# Antibody variants against a Maricaulis DCC family protein

The target was a thiol-disulfide oxidoreductase DCC family protein from Maricaulis.

Target sequence: MTHANAVTAYYDDLCPICRHEMGAYVNKAPDLIRLHDCNGELPADIDRDAALASLHVRLPDGRVETGWSAFLAIWERMPEESRGLRWLARLTRPAPIRIVLNQIYLWLAPLRPRDRCRDGVCERPN

Starting antibody Fv, with each chain numbered sequentially: VH: QVQLQESGPGLVKPSQTLSLTCSFSGFSFSTSNVAVGWIRQPSGKGLEWLAHIFSSNEKYYNPSLKSRLTISKDTSKNQVSLKITSVTAADTAVYFCAHISMMSGGMAYWGQGTLVTVSS VL: DIQMTQSTSSLSASVGDRVTITCRASQSIDKYLNWYQQKPGKAVKLLIYYASTLQSGVPSRFSGSGSGTDYTLTISSLQQEDFATYFCQQYLIMPLTFGQGTKLEIK

The predicted pose of the binder on its target:
Amino acid sequence: MTHANAVTAYYDDLCPICRHEMGAYVNKAPDLIRLHDCNGELPADIDRDAALASLHVRLPDGRVETGWSAFLAIWERMPEESRGLRWLARLTRPAPIRIVLNQIYLWLAPLRPRDRCRDGVCERPN
Amino acid sequence: QVQLQESGPGLVKPSQTLSLTCSFSGFSFSTSNVAVGWIRQPSGKGLEWLAHIFSSNEKYYNPSLKSRLTISKDTSKNQVSLKITSVTAADTAVYFCAHISMMSGGMAYWGQGTLVTVSS
Amino acid sequence: DIQMTQSTSSLSASVGDRVTITCRASQSIDKYLNWYQQKPGKAVKLLIYYASTLQSGVPSRFSGSGSGTDYTLTISSLQQEDFATYFCQQYLIMPLTFGQGTKLEIK
Repeated sequence: MTHANAVTAYYDDLCPICRHEMGAYVNKAPDLIRLHDCNGELPADIDRDAALASLHVRLPDGRVETGWSAFLAIWERMPEESRGLRWLARLTRPAPIRIVLNQIYLWLAPLRPRDRCRDGVCERPN
Repeated sequence: QVQLQESGPGLVKPSQTLSLTCSFSGFSFSTSNVAVGWIRQPSGKGLEWLAHIFSSNEKYYNPSLKSRLTISKDTSKNQVSLKITSVTAADTAVYFCAHISMMSGGMAYWGQGTLVTVSS
Repeated sequence: DIQMTQSTSSLSASVGDRVTITCRASQSIDKYLNWYQQKPGKAVKLLIYYASTLQSGVPSRFSGSGSGTDYTLTISSLQQEDFATYFCQQYLIMPLTFGQGTKLEIK
């Protein structure tokens, strides 16, 4: 089902933090947030290595936002009971702040734990 | 602006390897998350996607031709190369390289194409 | 593989006409569809991406629509320079596949 303002998040399902966070967003806004695991088949314009390195979000017009800008797209679609996330998006959208936060995000992203996979079988870290 | 230019041998004998080079400007694999791909068009026929390669070095090939195709890049020279082994007359076509946009969709910029004829 | 079908291979029209070109996918492609224009001796030009988003620099008389398996390219008022061959192309799943093309000719 595609809501006219819905977005698709390309996320790493082997990252437990990423999986949990994206699941929470979908639970809050199921008509506006769709998930696509980067470890499966991807559209031709999405680079798997790039998508595993940072969040990618496809906007309703087909453009792809990455990193902090991808989170902004999700946060501005959150419902009234999560208005703090919408305020976070508003306050961090200006270019100097967004660029700094994006860099911090990119520095921290490789430190995320990931489930290990062997021969197509994935083991979740706990 | 973004420009792509194909170069190739023009004429290739059957069973030989066809080597193509795409030289581009206006973007770089070192500063952009993009893909460059190869598409061909036999005379009077439709377009057939062959392969593309991302800035990350991820490569995708048309499965019908995968065993004969090799795509590679040279980031310092802003070039992408395609090799097709064991060519036949069916490989006679105009070959295009194109920029695939990760952020705005589609193959936004194409080269003008280079004709390759496979003939004895 | 997703097969793209343009049922009309050639279409005749006059300057000023409203023209619609159709494209059908063998399975749902969820708007992952591009439209291209090809003229002899010129580079292929991207017109529409993601089914309906106009590429920068493309005249507003071009529009795209559709969802699922059925997509259309519309030229609202045909101009002299619009006589060309038009291709659709899906990018949901590799391999990338193109429609056979629809040649738009002067009536």

All structures and binding outcomes here were computed, and none was measured experimentally.

## Trial 1: heavy 54 and 103

With tryptophan in place of heavy Phe54 and threonine in place of heavy Met103, predicted recognition improved over the start. This variant became the template, the basis for further substitutions.

In CDR-H2, Trp54 lay against target Asp45, Ile46 and Asp47 as phenylalanine had, perhaps covering them more fully. In CDR-H3, Met103 had grazed target Arg63 and Val64, while threonine grazed only Arg63. Heavy Met102 also stopped resting on target Asp45 and Ile46. Neither substitution could be credited alone.

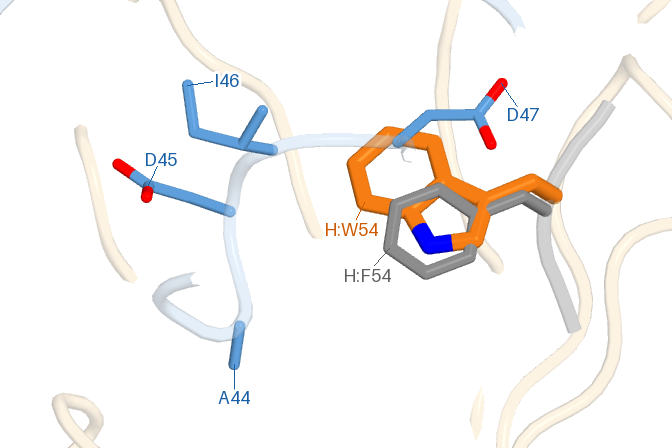
Tryptophan (orange) in place of heavy Phe54 (gray), with target Ala44 to Asp47 (blue). The close-ups each come from a single predicted structure, whose polar contacts are dashed; the text goes by what most predictions agree on, which may be fewer bonds.

## Trial 2: heavy 102

Serine in place of heavy Met102 was expected to strengthen binding, and it joined the template. Methionine had leaned on target His56 and Val64, with a backbone hydrogen bond to Val64, whereas serine only brushed Asp45 and Val64. Losing contacts did not explain the gain, though a smaller residue may have eased crowding in CDR-H3.

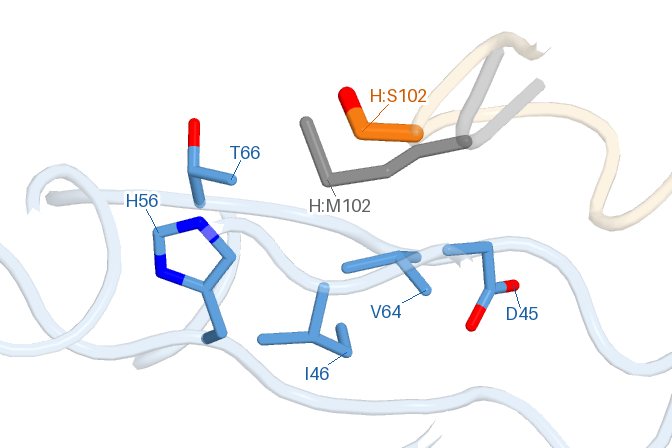
Serine in place of heavy Met102, with target Asp45, His56 and Val64.

## Trial 3: heavy 54 and light 32

The variant with tyrosine in place of heavy Trp54 and serine in place of light Tyr32 was predicted to perform far worse than the template, which was kept.

Heavy Tyr54 hydrogen-bonded to the target Ala44 backbone and still met Asp47, but lost Asp45 and Ile46. In CDR-L1, serine gave up tyrosine's hydrogen bonds to target Tyr10 and Arg58 and its packing against Pro43 and Arg58. Reduced aromatic coverage at either site could have contributed.

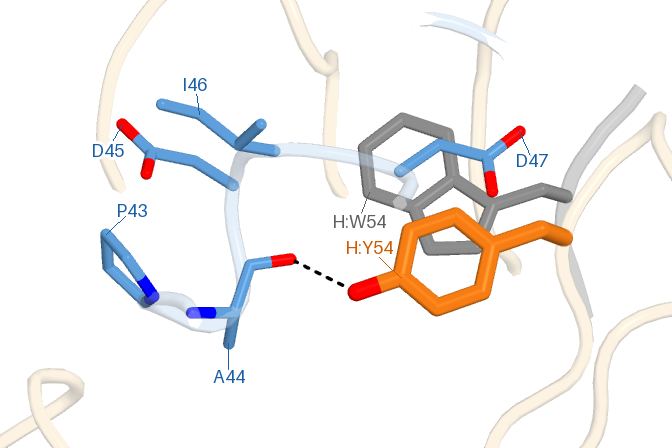
Tyrosine in place of heavy Trp54, with target Pro43 to Asp47.

## Trial 4: heavy 102

Isoleucine in place of heavy Ser102 gave a loss of predicted affinity and was dropped. It settled against target Val64, which serine had only skimmed. Like methionine, it suggested that hydrophobic bulk here cost more than the added contact returned.

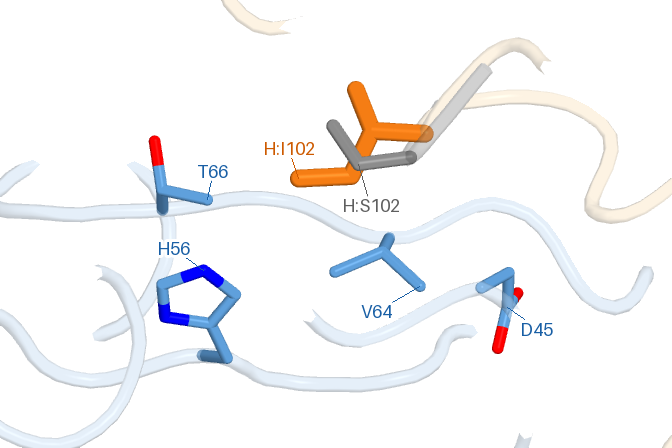
Isoleucine in place of heavy Ser102, with target Asp45, His56 and Val64.

## Trial 5: heavy 102

Aspartate in place of heavy Ser102 greatly hindered modelled binding, so serine stayed. Aspartate kept the faint contacts with target Asp45 and Val64 and added one with His56. Repulsion from Asp45 was a plausible cause.

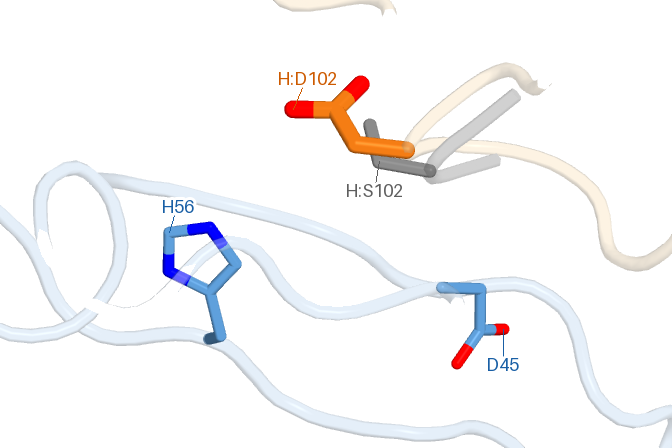
Aspartate in place of heavy Ser102, with target Asp45 and His56.

## Trial 6: heavy 56 and light 32

With asparagine in place of heavy Ser56 and serine in place of light Tyr32, predicted recognition was far poorer, and the template stood. In CDR-H2, Asn56 preserved the hydrogen bond to target Asp47, but nearby heavy Trp54 lost touch with Ile46. Light Ser32 again lacked the contacts with target Tyr10, Pro43 and Arg58. This trial alone could not divide the loss between the substitutions.

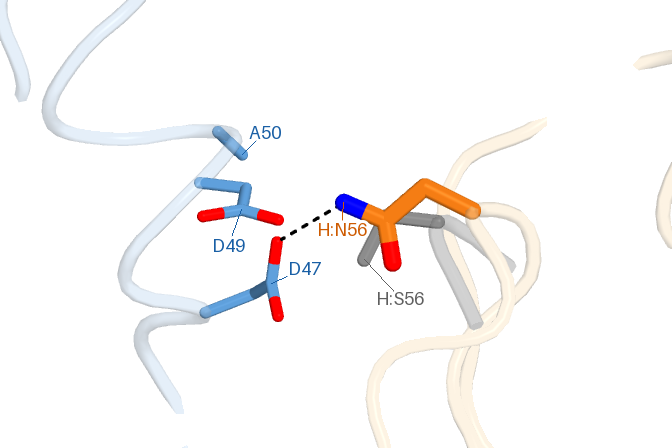
Asparagine in place of heavy Ser56, with target Asp47, Asp49 and Ala50.

## Trial 7: light 32

Serine in place of light Tyr32, by itself, was expected to weaken binding and was not kept. Serine appeared too short to reach target Tyr10, Pro43 and Arg58, all of which tyrosine had engaged. The loss was smaller than in trials 3 and 6, implying that heavy Tyr54 and Asn56 had each added a penalty there.

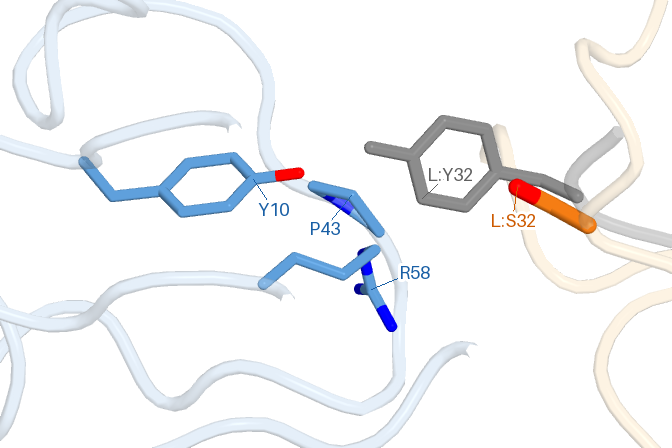
Serine in place of light Tyr32, with target Tyr10, Pro43 and Arg58.

## Trial 8: light 32 and 94

The variant with phenylalanine in place of light Tyr32 and tyrosine in place of light Met94 was predicted to outperform the template, and replaced it.

Light Phe32 lost the hydrogen bonds to target Tyr10 and Arg58 but stayed against Pro43 and Arg58, suggesting that the ring mattered more than the hydroxyl. In CDR-L3, Tyr94 met target Ala44 as methionine had, with a broader, more rigid side chain. Either substitution, or both, could have brought the gain.

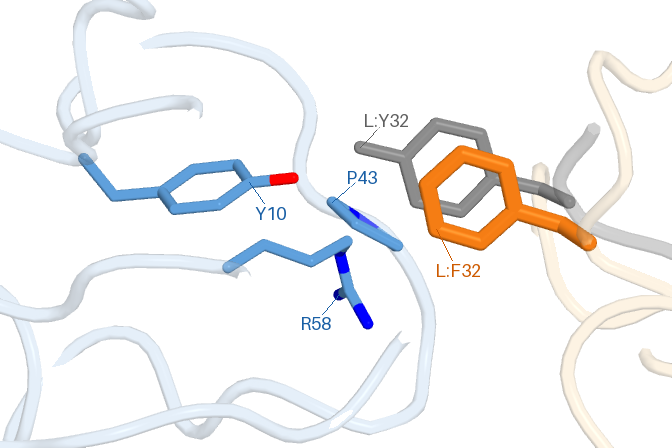
Phenylalanine in place of light Tyr32, with target Tyr10, Pro43 and Arg58.

## Trial 9: heavy 102

Valine in place of heavy Ser102 led to lower predicted affinity and was set aside. Both residues made only glancing contact with target Asp45 and Val64, so the contacts offered no explanation. The result did fit a preference for a small, neutral, polar side chain.

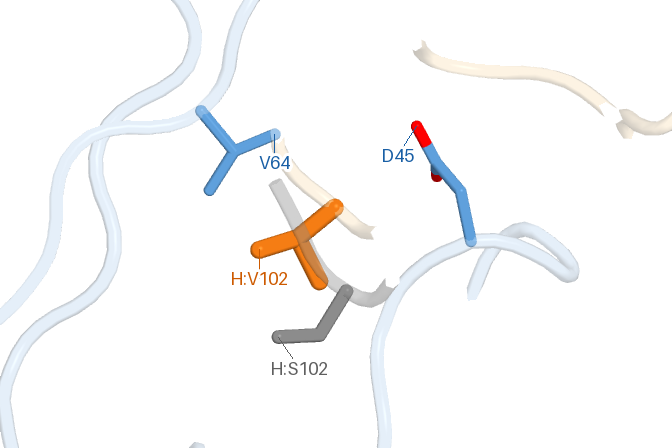
Valine in place of heavy Ser102, with target Asp45 and Val64.

## Trial 10: heavy 104

Threonine in place of heavy Ser104 was computed to be about neutral for binding, and the template kept serine. Serine had brushed target Asp45, while threonine made no lasting contact. This CDR-H3 side chain probably contributed little to the interface.

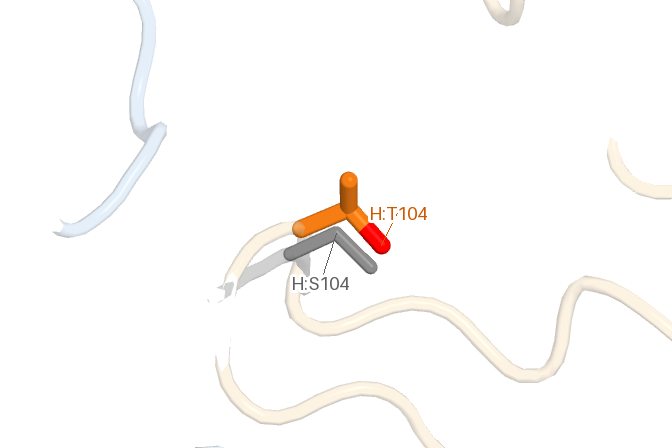
Threonine in place of heavy Ser104, with no target residue near enough to be drawn.

## Trial 11: heavy 103

With glutamine in place of heavy Thr103, predicted recognition roughly equalled that of the template, which was retained. Both residues merely skimmed target Arg63 and Val64, so the longer side chain apparently found no new partner.

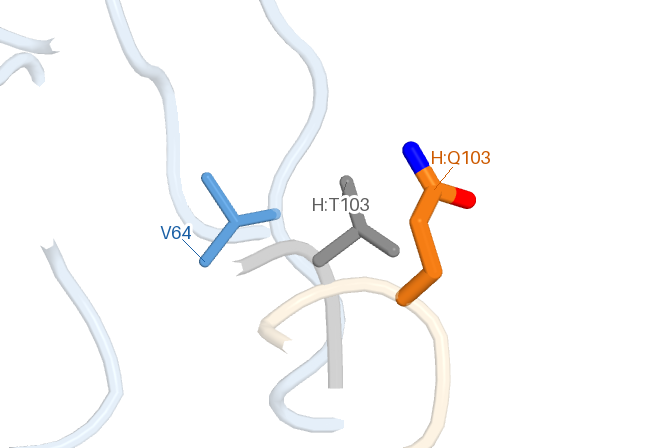
Glutamine in place of heavy Thr103, with target Val64.

## Trial 12: heavy 60

Aspartate in place of heavy Tyr60 was expected to make binding much weaker and was discarded. This CDR-H2 position lost its marginal contact with target Arg48, and heavy Ser56 came away from target Asp49. Such small changes hardly explained the size of the loss. The ring may have supported the loop, or the added negative charge may have suited this acidic surface poorly.

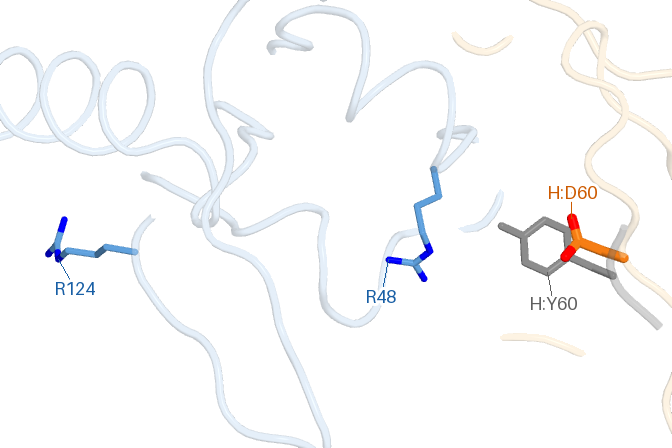
Aspartate in place of heavy Tyr60, with target Arg48 and Arg124.

## Trial 13: heavy 56 and 103

The variant with asparagine in place of heavy Ser56 and valine in place of heavy Thr103 was predicted to perform far worse than the template, and neither was adopted. Heavy Asn56 held the hydrogen bond to target Asp47 but lost serine's contact with Asp49, while heavy Val103 gained a backbone hydrogen bond with target Val64. A poor fit for asparagine would agree with trial 6, although valine's share remained unknown.

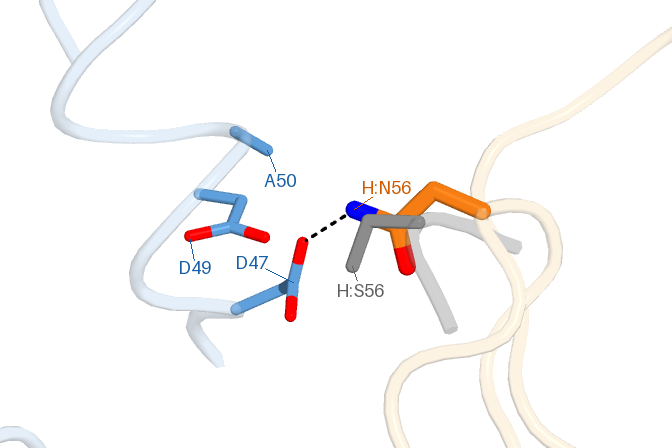
Asparagine in place of heavy Ser56, with target Asp47, Asp49 and Ala50.

## Trial 14: heavy 33 and light 91

Isoleucine in place of heavy Asn33 and phenylalanine in place of light Tyr91 gave a loss of predicted affinity, leaving the template unchanged. In CDR-H1, asparagine had grazed target Asp47 and Ala50, whereas isoleucine rested on Ala50. In CDR-L3, Phe91 kept both the backbone hydrogen bond with target Ala44 and the contact with Asp45. Each substitution removed a polar group, but the contacts showed no clear cause.

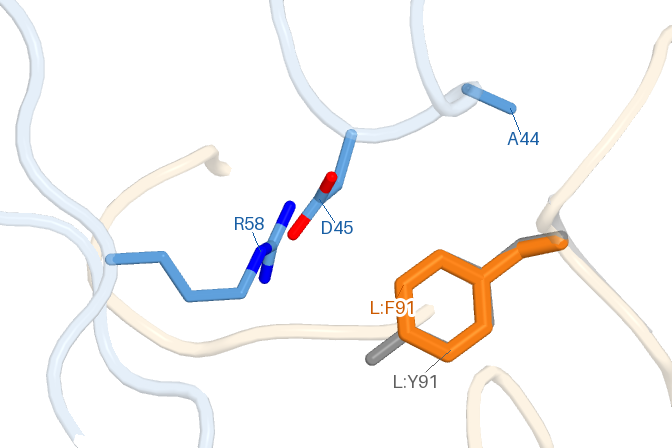
Phenylalanine in place of light Tyr91, with target Ala44, Asp45 and Arg58.

## Trial 15: light 32

Glutamate in place of light Phe32 severely hindered predicted binding, so phenylalanine remained. The ring had lain against target Pro43 and Arg58, but the variant could not be placed reliably on the target, leaving its contacts unknown. A charge complementary to Arg58 was apparently no substitute for an aromatic face.

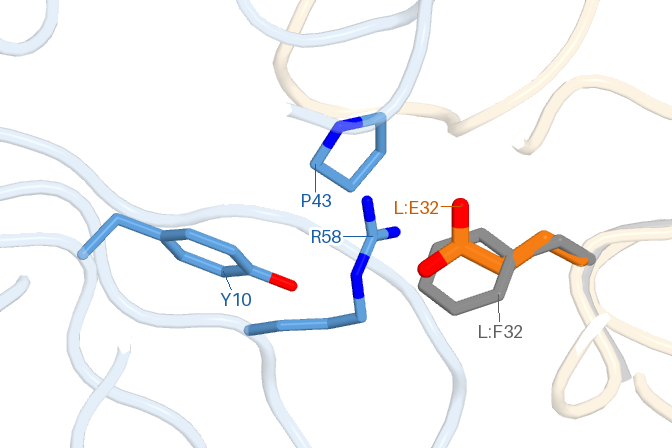
Glutamate in place of light Phe32, with target Tyr10, Pro43 and Arg58.

## Trial 16: heavy 54 and 56

With tyrosine in place of heavy Trp54 and lysine in place of heavy Ser56, predicted recognition was far poorer, and the template stood. Tyrosine again traded contact with target Asp45 and Ile46 for a hydrogen bond to the Ala44 backbone. Lysine lay against target Asp49 but lost the hydrogen bond to Asp47, and the antibody shifted on the target. Lysine may have been too long despite its favorable charge, though its effect was not isolated.

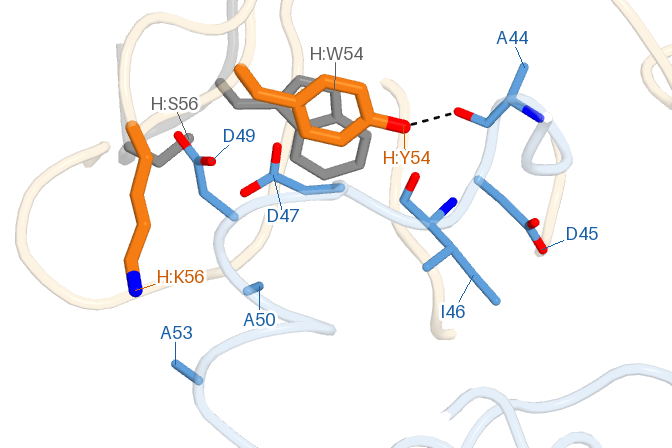
Tyrosine in place of heavy Trp54 and lysine in place of heavy Ser56, with target Ala44 to Asp47 and Asp49.

## The resulting design

The best design was the template from trial 8, carrying heavy Trp54, Ser102 and Thr103 with light Phe32 and Tyr94. Its predicted binding was far better than that of the start, and its interface was modelled with moderate confidence.

Final sequence: VH: QVQLQESGPGLVKPSQTLSLTCSFSGFSFSTSNVAVGWIRQPSGKGLEWLAHIWSSNEKYYNPSLKSRLTISKDTSKNQVSLKITSVTAADTAVYFCAHISSTSGGMAYWGQGTLVTVSS VL: DIQMTQSTSSLSASVGDRVTITCRASQSIDKFLNWYQQKPGKAVKLLIYYASTLQSGVPSRFSGSGSGTDYTLTISSLQQEDFATYFCQQYLIYPLTFGQGTKLEIK

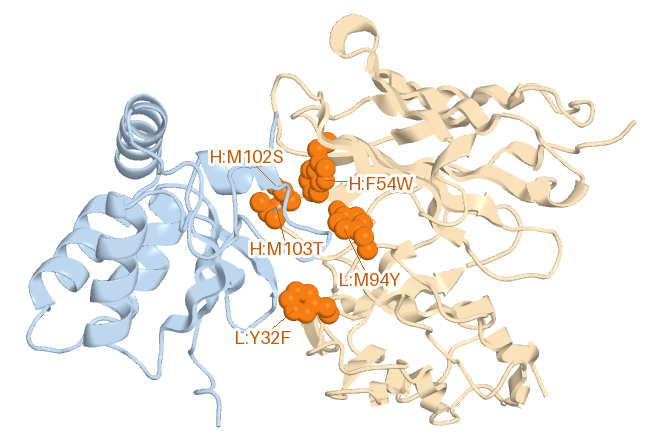
The final complex, with the target pale blue, the antibody pale orange and side chains that differ from the start as orange spheres.

## What the predictions favored

The modelled interface centered on target Pro43 to Asp49. On the heavy side, the predictions favored a broad ring at 54, with tryptophan spanning target Asp45 to Asp47, and a small hydrogen-bonding serine at 56 beside Asp47. They also favored tyrosine at heavy 60 and serine at heavy 102, despite little direct contact. Heavy 103 and 104 each tolerated another neutral, polar residue.

On the light side, they favored an aromatic ring at 32 against target Pro43 and Arg58. Light Tyr91, Tyr94 and Leu96 gathered around target Ala44, while light Tyr49, Tyr50 and Thr53, which were never varied, met target Arg58 and Asp61 to Arg63.

The predictions argued against acidic residues at heavy 60, heavy 102 and light 32, hydrophobic bulk at heavy 102, and removing the ring at light 32. Paired substitutions also counted, less certainly, against tyrosine at heavy 54 and longer side chains at heavy 56.